# Interface mutations in a nanobody designed against the UPF0235 protein EYO01_00635

The target was the UPF0235 protein EYO01_00635 from Phycisphaerales, and the binder was a nanobody (VHH).

Target sequence, possibly a single domain: MKTIERTCNGVKIIVKVVPNASRDEISGMIGDRLKVRVKSAPESGKANKAVCELIAGVLHLNVRQVTICSGNTNQIKTVEIKDISVTTVAEKLGLK

Starting nanobody: EVQLVESGGGLVQAGGSLRLSCVASGITISNSIMAWYRQPPGNERDWVATINVGATGYADSVKGRFTVSRDNAKNTLYLQMNSLEPEDTATYYCWDLSRLIWGQGTLVTVSS

The predicted pose of the binder on its target:
Amino acid sequence: MKTIERTCNGVKIIVKVVPNASRDEISGMIGDRLKVRVKSAPESGKANKAVCELIAGVLHLNVRQVTICSGNTNQIKTVEIKDISVTTVAEKLGLK
Amino acid sequence: EVQLVESGGGLVQAGGSLRLSCVASGITISNSIMAWYRQPPGNERDWVATINVGATGYADSVKGRFTVSRDNAKNTLYLQMNSLEPEDTATYYCWDLSRLIWGQGTLVTVSS
């Protein structure tokens, strides 16, 4: 599975972002991507912030550990999460 | 109004068992990513277990002793806790990861 990959200091996750949703939520998988719904409009700054806050909240991490490392203006984003293992992230998100 | 309500906590001797329940109202949890967290006295909330449609996951400290499950007909999440240890003493919270909604918590005290 390419959804979650190890990095030097944490993991990277590929997400598909759905803006203008009724609520912020992780709504499963689409292909190899985690489907992330956010209330925010598709403006890259607001949607990106909402994605990072949702992922940090779901994993019970500090938001400073979560950054968008590519796809800032794209529905497909790569999110980097510091100080956590691939196994822990996969288990906490209920993935494989 | 959306609520998650935990029950089944209490005082139990080490080596004993408890089954916690989390009843959801105002939402259907059958397709949600659901989890149990626990907050030991004086500490932060720690992840315990997660259940998704096709997968479950457990913290290393509870693997082999705890089992997460759900009953979709009753819209209820369960945590079966066996071989309890004093270190399992905590307030246990039901958590809807999909929606970031917490329950109120149920206290589990394990005495030696």

The site on the target comprised a loop and strand from R23 to M29, a helical stretch from E53 to H60, and the end of the chain from A90 to K96. Numbering was sequential along each chain and followed no antibody scheme.

All structures and outcomes were computed, and none was measured experimentally. Each design was built on and compared with the baseline, the best design up to that point.

## A to G at position 55, G to R at 57, S to N at 98 and L to R at 100

The first design altered two CDR2 and two CDR3 residues of the starting nanobody, which had no reliably modelled binding pose. Predicted binding after these mutations was far stronger, and the design became the baseline.

Binder N98 packed against target I26 and hydrogen-bonded to its backbone, including a main-chain pairing. Binder R100 bonded to the backbone of target D24 and lay against L54, G57 and V58. In CDR2, R57 rested on target A90, E91 and G94 and bonded to the L95 backbone, while G55 grazed target G94. The gain could not be assigned to any one mutation.

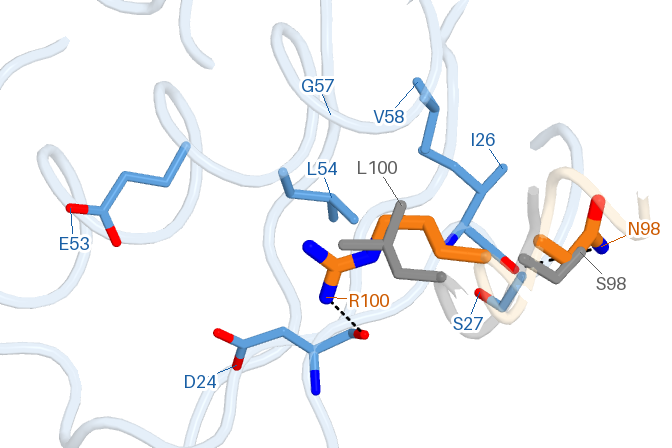
L to R at position 100 and S to N at 98 near target D24, I26, L54 and V58, with old side chains gray, new ones orange and target residues blue. Here and below, any dashes link polar atoms that lie close in one sampled model; the text goes by what most predictions agree on, which may be fewer bonds.

## W to F at position 95

Binder W95, in CDR3, packed against target H60. Incorporating F was predicted to reduce affinity sharply. No dependable pose remained, suggesting that the smaller ring could not replace the broad surface of the indole.

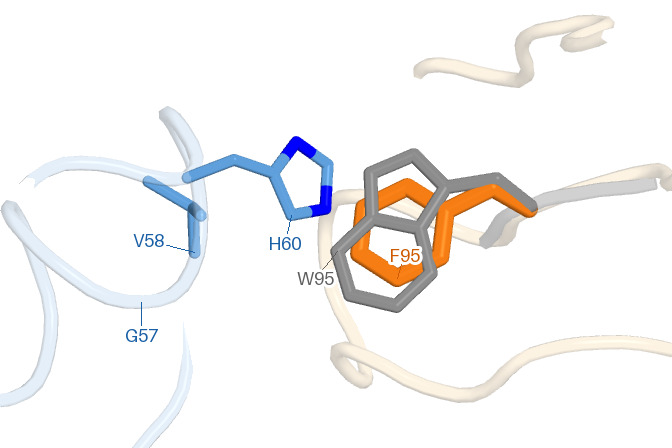
W to F at position 95, overlaid on the baseline pose near target V58 and H60.

## G to N at position 54

Binder G54, in CDR2, only brushed target G94. The mutation to N yielded a far looser predicted binder, with no settled pose. So light a contact did not explain the loss, although the loop may have needed glycine's small size or backbone freedom.

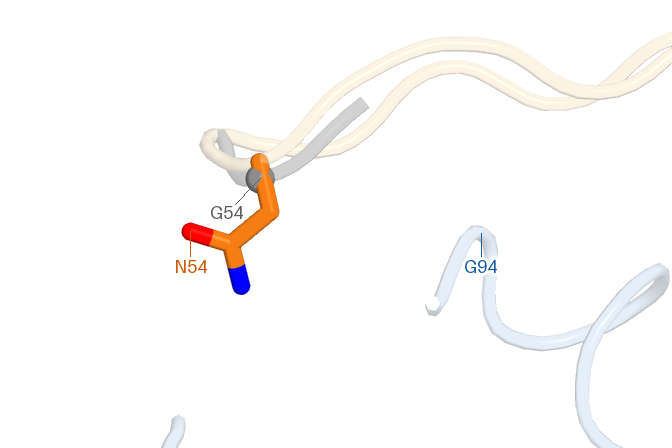
G to N at position 54, overlaid on the baseline pose near target G94.

## N to D at position 98

Binder N98 packed on target I26 and hydrogen-bonded to its backbone. The D variant's predicted affinity decreased greatly, and its placement became uncertain. Aspartate has almost the same shape but lacks the amide hydrogen-bond donor, and its charge probably suited a strand near target D24 and E25 poorly.

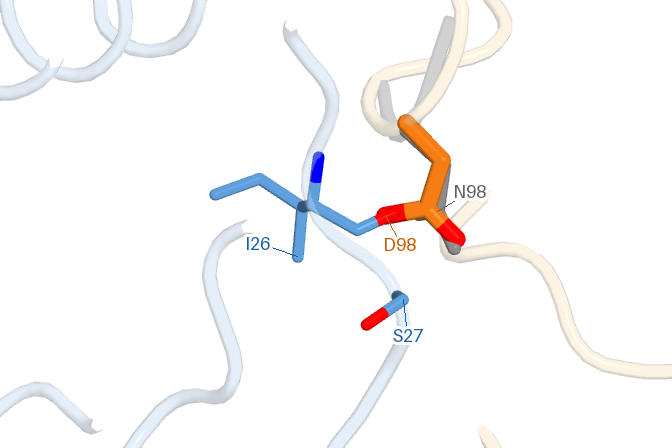
N to D at position 98, overlaid on the baseline pose near target I26 and S27.

## R to F at position 57, Y to L at 58, N to L at 98 and R to L at 100

In the baseline, binder R57 lay along the target's final residues, Y58 grazed target E91, and N98 and R100 bonded to the backbones of target I26 and D24. The variant showed greatly reduced predicted binding and no reliable pose. Losing the polar side chains in CDR3 was a plausible cause, but the four mutations could not be separated.

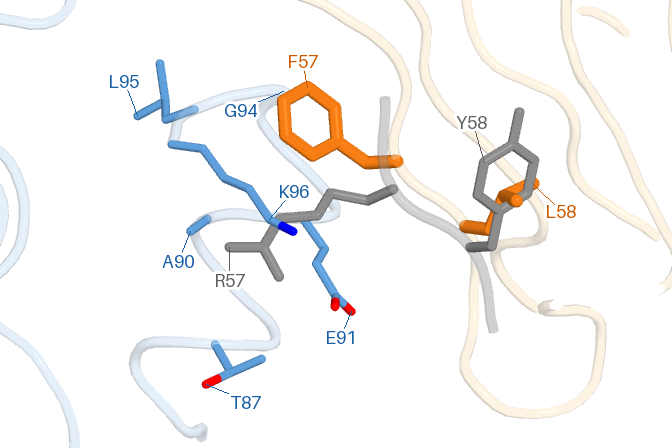
R to F at position 57 and Y to L at 58, near target A90, E91, G94 and L95.

## Y to H at position 58, W to Q at 95, R to L at 99 and R to S at 100

Binder Y58 lightly touched target E91, W95 met target H60, and R100 reached from target D24 to the helix at V58. Binder R99 formed a salt bridge with target E25, close to the like-charged R23. Modelled binding after these mutations was far weaker, with no credible pose. An aromatic surface and two long, charged side chains were removed together, so no single cause was established.

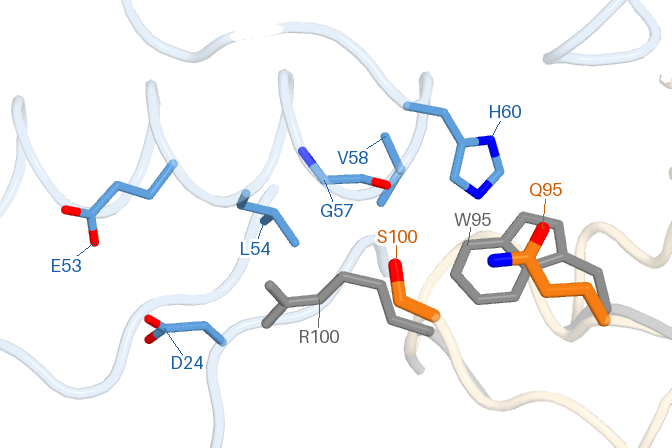
R to S at position 100 and W to Q at 95, overlaid on the baseline pose near target D24, L54, V58 and H60.

## W to S at position 95

This design replaced the binder tryptophan facing target H60 with a small polar residue. Incorporating S was expected to reduce affinity severely. The pose was no longer defined, which, like the F result, pointed to a need for a large ring.

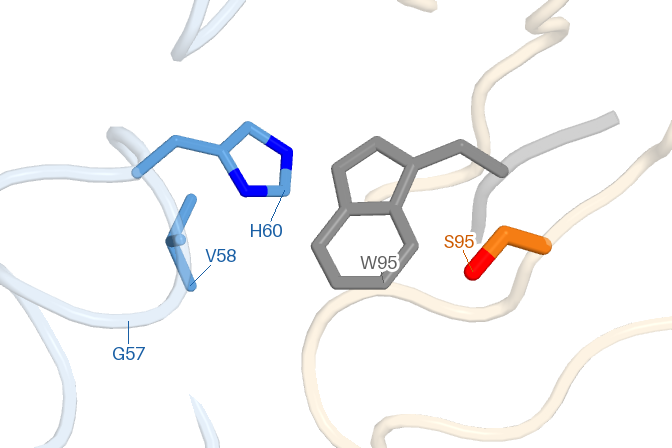
W to S at position 95, near target G57, V58 and H60.

## I to V at position 33

Binder I33, in CDR1, packed against target L93. The mutation to V yielded a much looser binder in the model. V33 made no persistent target contact and the pose shifted, separating binder T50, R57 and L97 from target K92, G94 and I26, respectively. A single methyl group apparently helped to seat the wider interface.

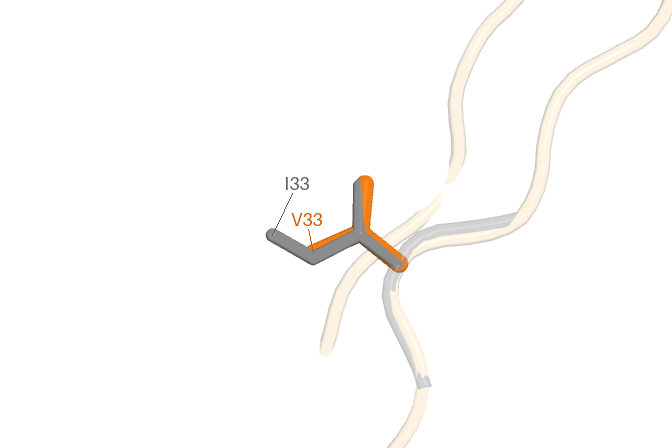
I to V at position 33, with the earlier binder overlaid on the new pose and no target residue close enough to draw.

## R to I at position 100

Binder R100 bonded to the target D24 backbone and packed on L54, G57 and V58. The I variant's computed affinity decreased steeply, and no clear pose emerged. Isoleucine offered nonpolar surface but probably lacked the reach and polar tip needed to join helix and loop.

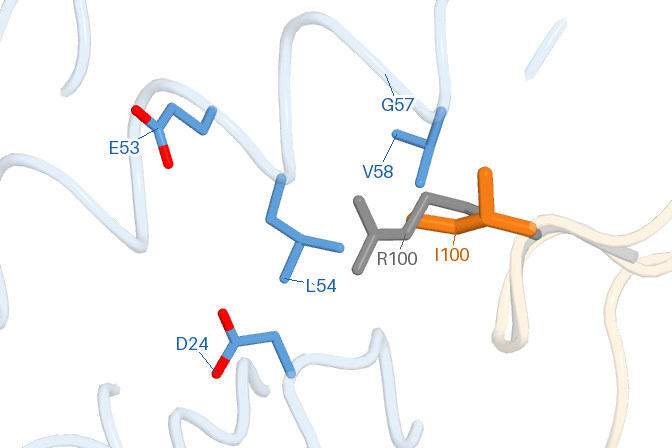
R to I at position 100, overlaid on the baseline pose near target D24, L54, G57 and V58.

## T to S at position 50

Binder T50, in CDR2, hydrogen-bonded to the target E91 backbone and packed on K92 and G94. The S variant showed greatly reduced predicted binding and could not be placed reliably. Serine kept the hydroxyl, so threonine's methyl group probably supplied packing or oriented the hydrogen bond.

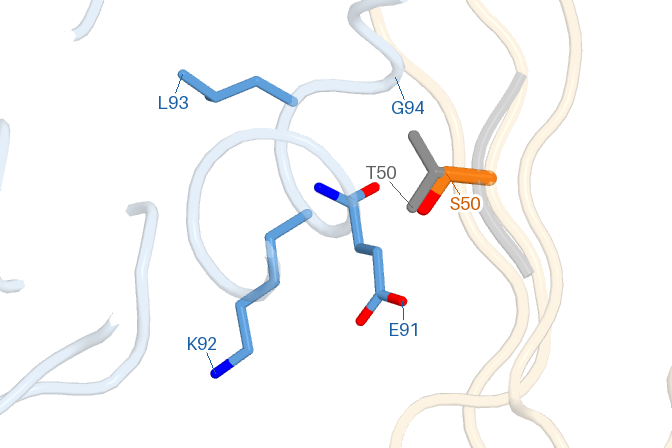
T to S at position 50, overlaid on the baseline pose near target E91, K92 and G94.

## G to R at position 54, G to F at 55, L to G at 97 and R to N at 99

Both binder glycines grazed target G94, L97 packed on target I26, V58 and L93, and R99 paired with target E25. Predicted binding after these mutations was far weaker, and the pose was unresolved. Crowding in CDR2, lost hydrophobic packing and the missing salt bridge could each have contributed.

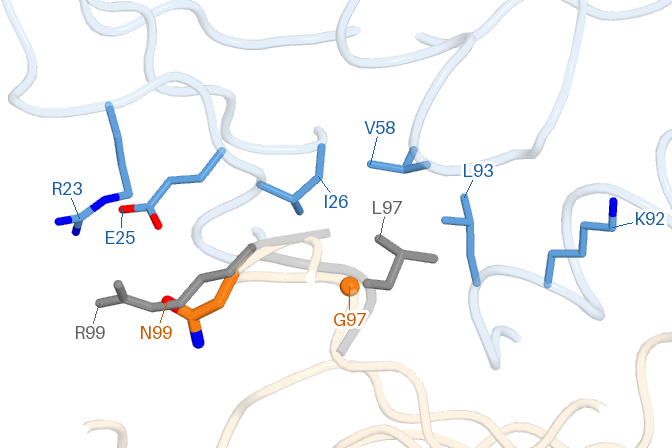
L to G at position 97 and R to N at 99, overlaid on the baseline pose near target E25, I26, V58 and L93.

## L to G at position 97

This design changed only binder L97, which touched target I26, V58 and L93. Incorporating G was predicted to reduce affinity drastically and left no dependable pose. The leucine had linked all three segments of the site, and its removal probably emptied the hydrophobic center of the interface.

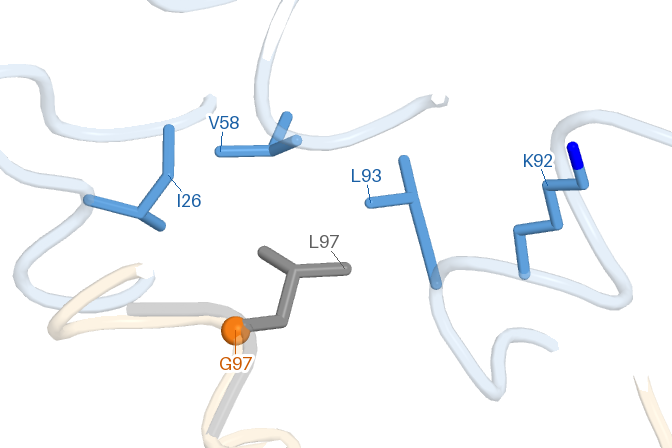
L to G at position 97, overlaid on the baseline pose near target I26, V58 and L93.

## T to Y at position 50

Binder T50 sat against target K92 and G94, bonded to the E91 backbone. The mutation to Y yielded a far looser predicted binder without a settled pose. The ring was probably too large for this close approach and would have displaced the hydroxyl.

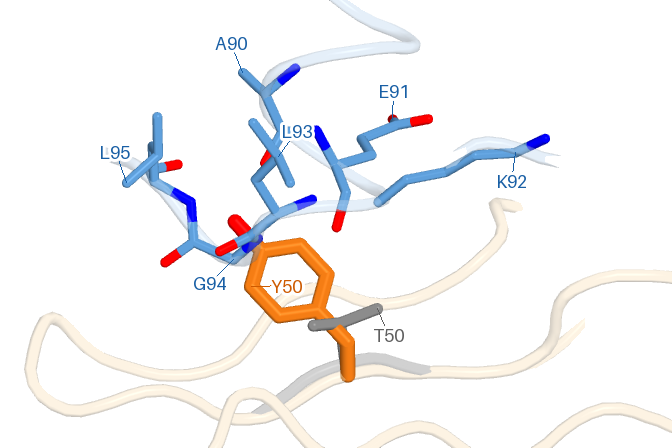
T to Y at position 50, overlaid on the baseline pose near target E91, K92 and G94.

## I to T at position 33

Here a polar residue replaced the binder isoleucine resting on target L93. The T variant's expected affinity decreased greatly, and its pose was uncertain. Threonine is as short as valine and less hydrophobic, so both results suggested that reaching L93 required a longer nonpolar side chain.

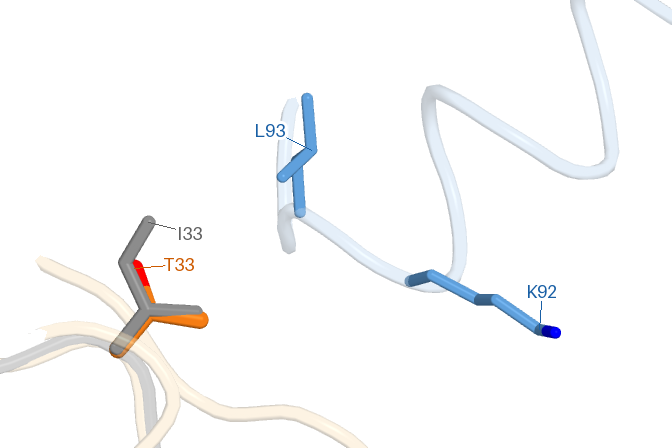
I to T at position 33, overlaid on the baseline pose near target K92 and L93.

## R to I at position 57

Binder R57 packed on target A90, E91 and G94 and bonded to the L95 backbone. The I variant showed improved predicted binding and became the baseline.

I57 packed on target G94, L95 and K96, while binder T50 lost its contact with target K92. The arginine's hydrogen bond was thus dispensable. A compact, uncharged side chain may have fitted the end of the chain better and avoided placing a positive charge near target K96.

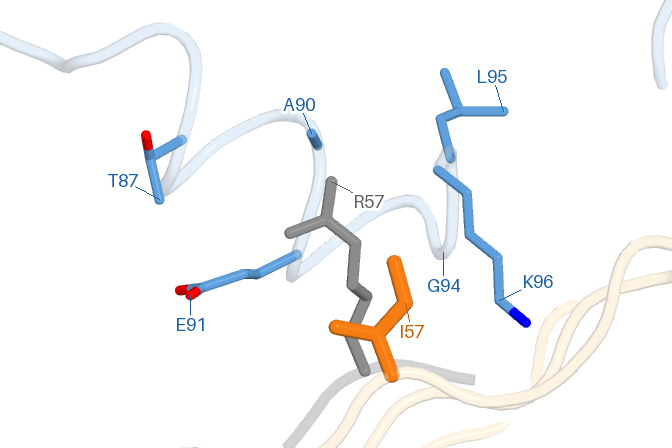
R to I at position 57, near target A90, E91, G94, L95 and K96.

## L to A at position 97

In the baseline, now carrying I57, binder L97 still bridged target I26, V58 and L93. Computed binding after the mutation to A was far weaker. A97 reached only V58, and binder R100 lost its contact with that residue. Binder I33 gained a contact with target I26, which evidently did not compensate. As with glycine, the side chain appeared too small for the hydrophobic patch.

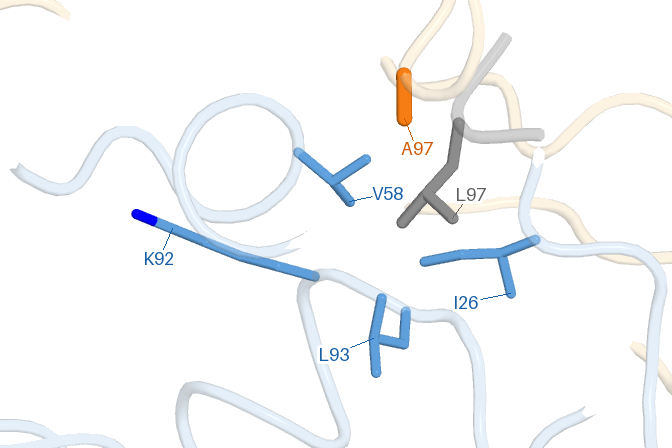
L to A at position 97, near target I26, V58 and L93.

## S to H at position 32

Binder S32, in CDR1, had no lasting contact with the target. Incorporating H was predicted to boost affinity, and the mutation was carried into the baseline. H32 made no lasting contact either, although binder T50 again packed on target K92. Direct contacts did not explain the gain, which may have reflected a change in loop conformation.

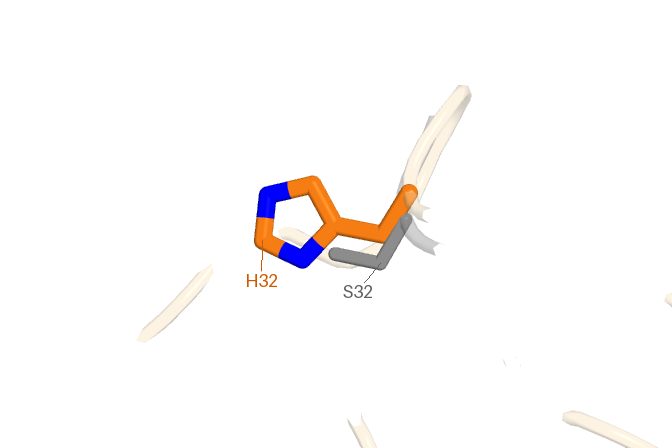
S to H at position 32, with no target residue close enough to draw.

## T to K at position 50

In the baseline carrying H32 and I57, binder T50 bonded to the target E91 backbone and touched K92 and G94. The mutation to K yielded a much looser predicted binder with no reliable pose. Lysine was probably too long and brought a positive charge toward target K92. With the S and Y results, this suggested a narrow size requirement.

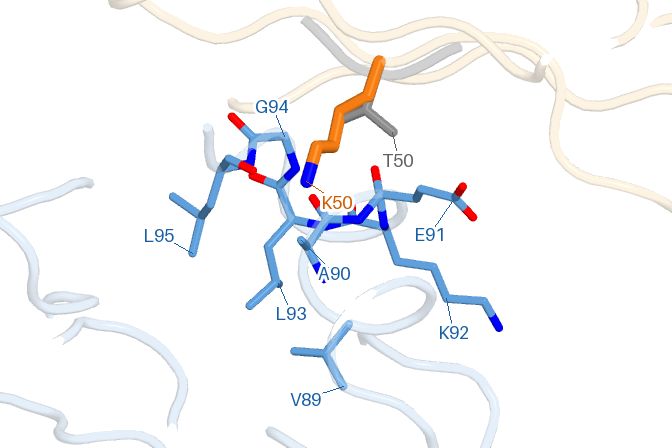
T to K at position 50, overlaid on the baseline pose near target E91, K92 and G94.

## N to T at position 52

Binder N52, in CDR2, hydrogen-bonded to the target L93 backbone and packed on G94. The T variant's modelled affinity decreased sharply, and no clear pose remained. The shorter, branched side chain probably could not reproduce the amide's hydrogen bond.

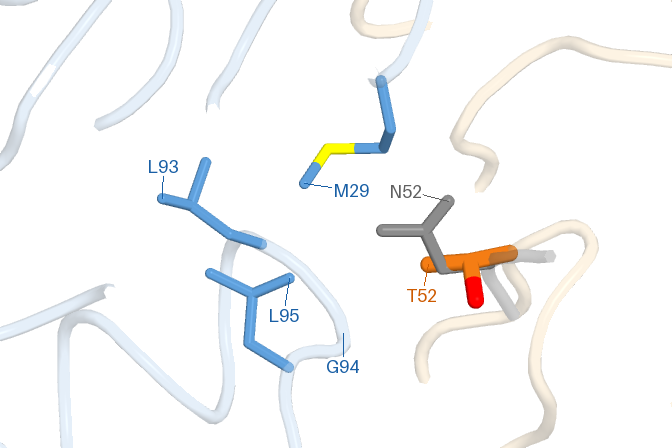
N to T at position 52, overlaid on the baseline pose near target L93 and G94.

## The best design and what the target favored

The best design differed from the start by S to H at position 32, A to G at 55, G to I at 57, S to N at 98 and L to R at 100. Its interface was modelled with confidence, and its predicted binding was far stronger than that of the starting nanobody.

Final sequence: EVQLVESGGGLVQAGGSLRLSCVASGITISNHIMAWYRQPPGNERDWVATINVGGTIYADSVKGRFTVSRDNAKNTLYLQMNSLEPEDTATYYCWDLNRRIWGQGTLVTVSS

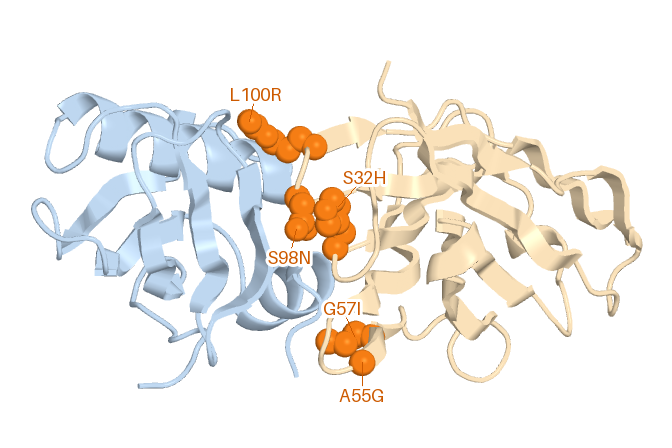
The final complex, with the target pale blue, the binder pale orange and side chains that differ from the start shown as orange spheres.

The predictions favored a hydrophobic center, with binder L97 filling the space between target I26, V58 and L93, and binder I33 reaching L93. Beside it, target V58 and H60 called for the large ring of binder W95. Framework residues Y37 and W102 also met target H60, and W47 met target E91, but these were never varied.

Around this center, the predictions favored polar side chains matched to the target's backbone: binder T50 at E91, N52 at L93, N98 at I26 and R100 at D24, the last also long enough to pack on the helix. Binder R99 supplied a salt bridge to target E25 but was never tested alone. Isoleucine was preferred to arginine at binder position 57, and histidine to serine at 32.

In the models, the changes to avoid were smaller side chains at binder positions 33, 95 and 97, asparagine in place of glycine at 54, aspartate at 98, threonine at 52, isoleucine at 100, and either smaller or bulkier residues at 50.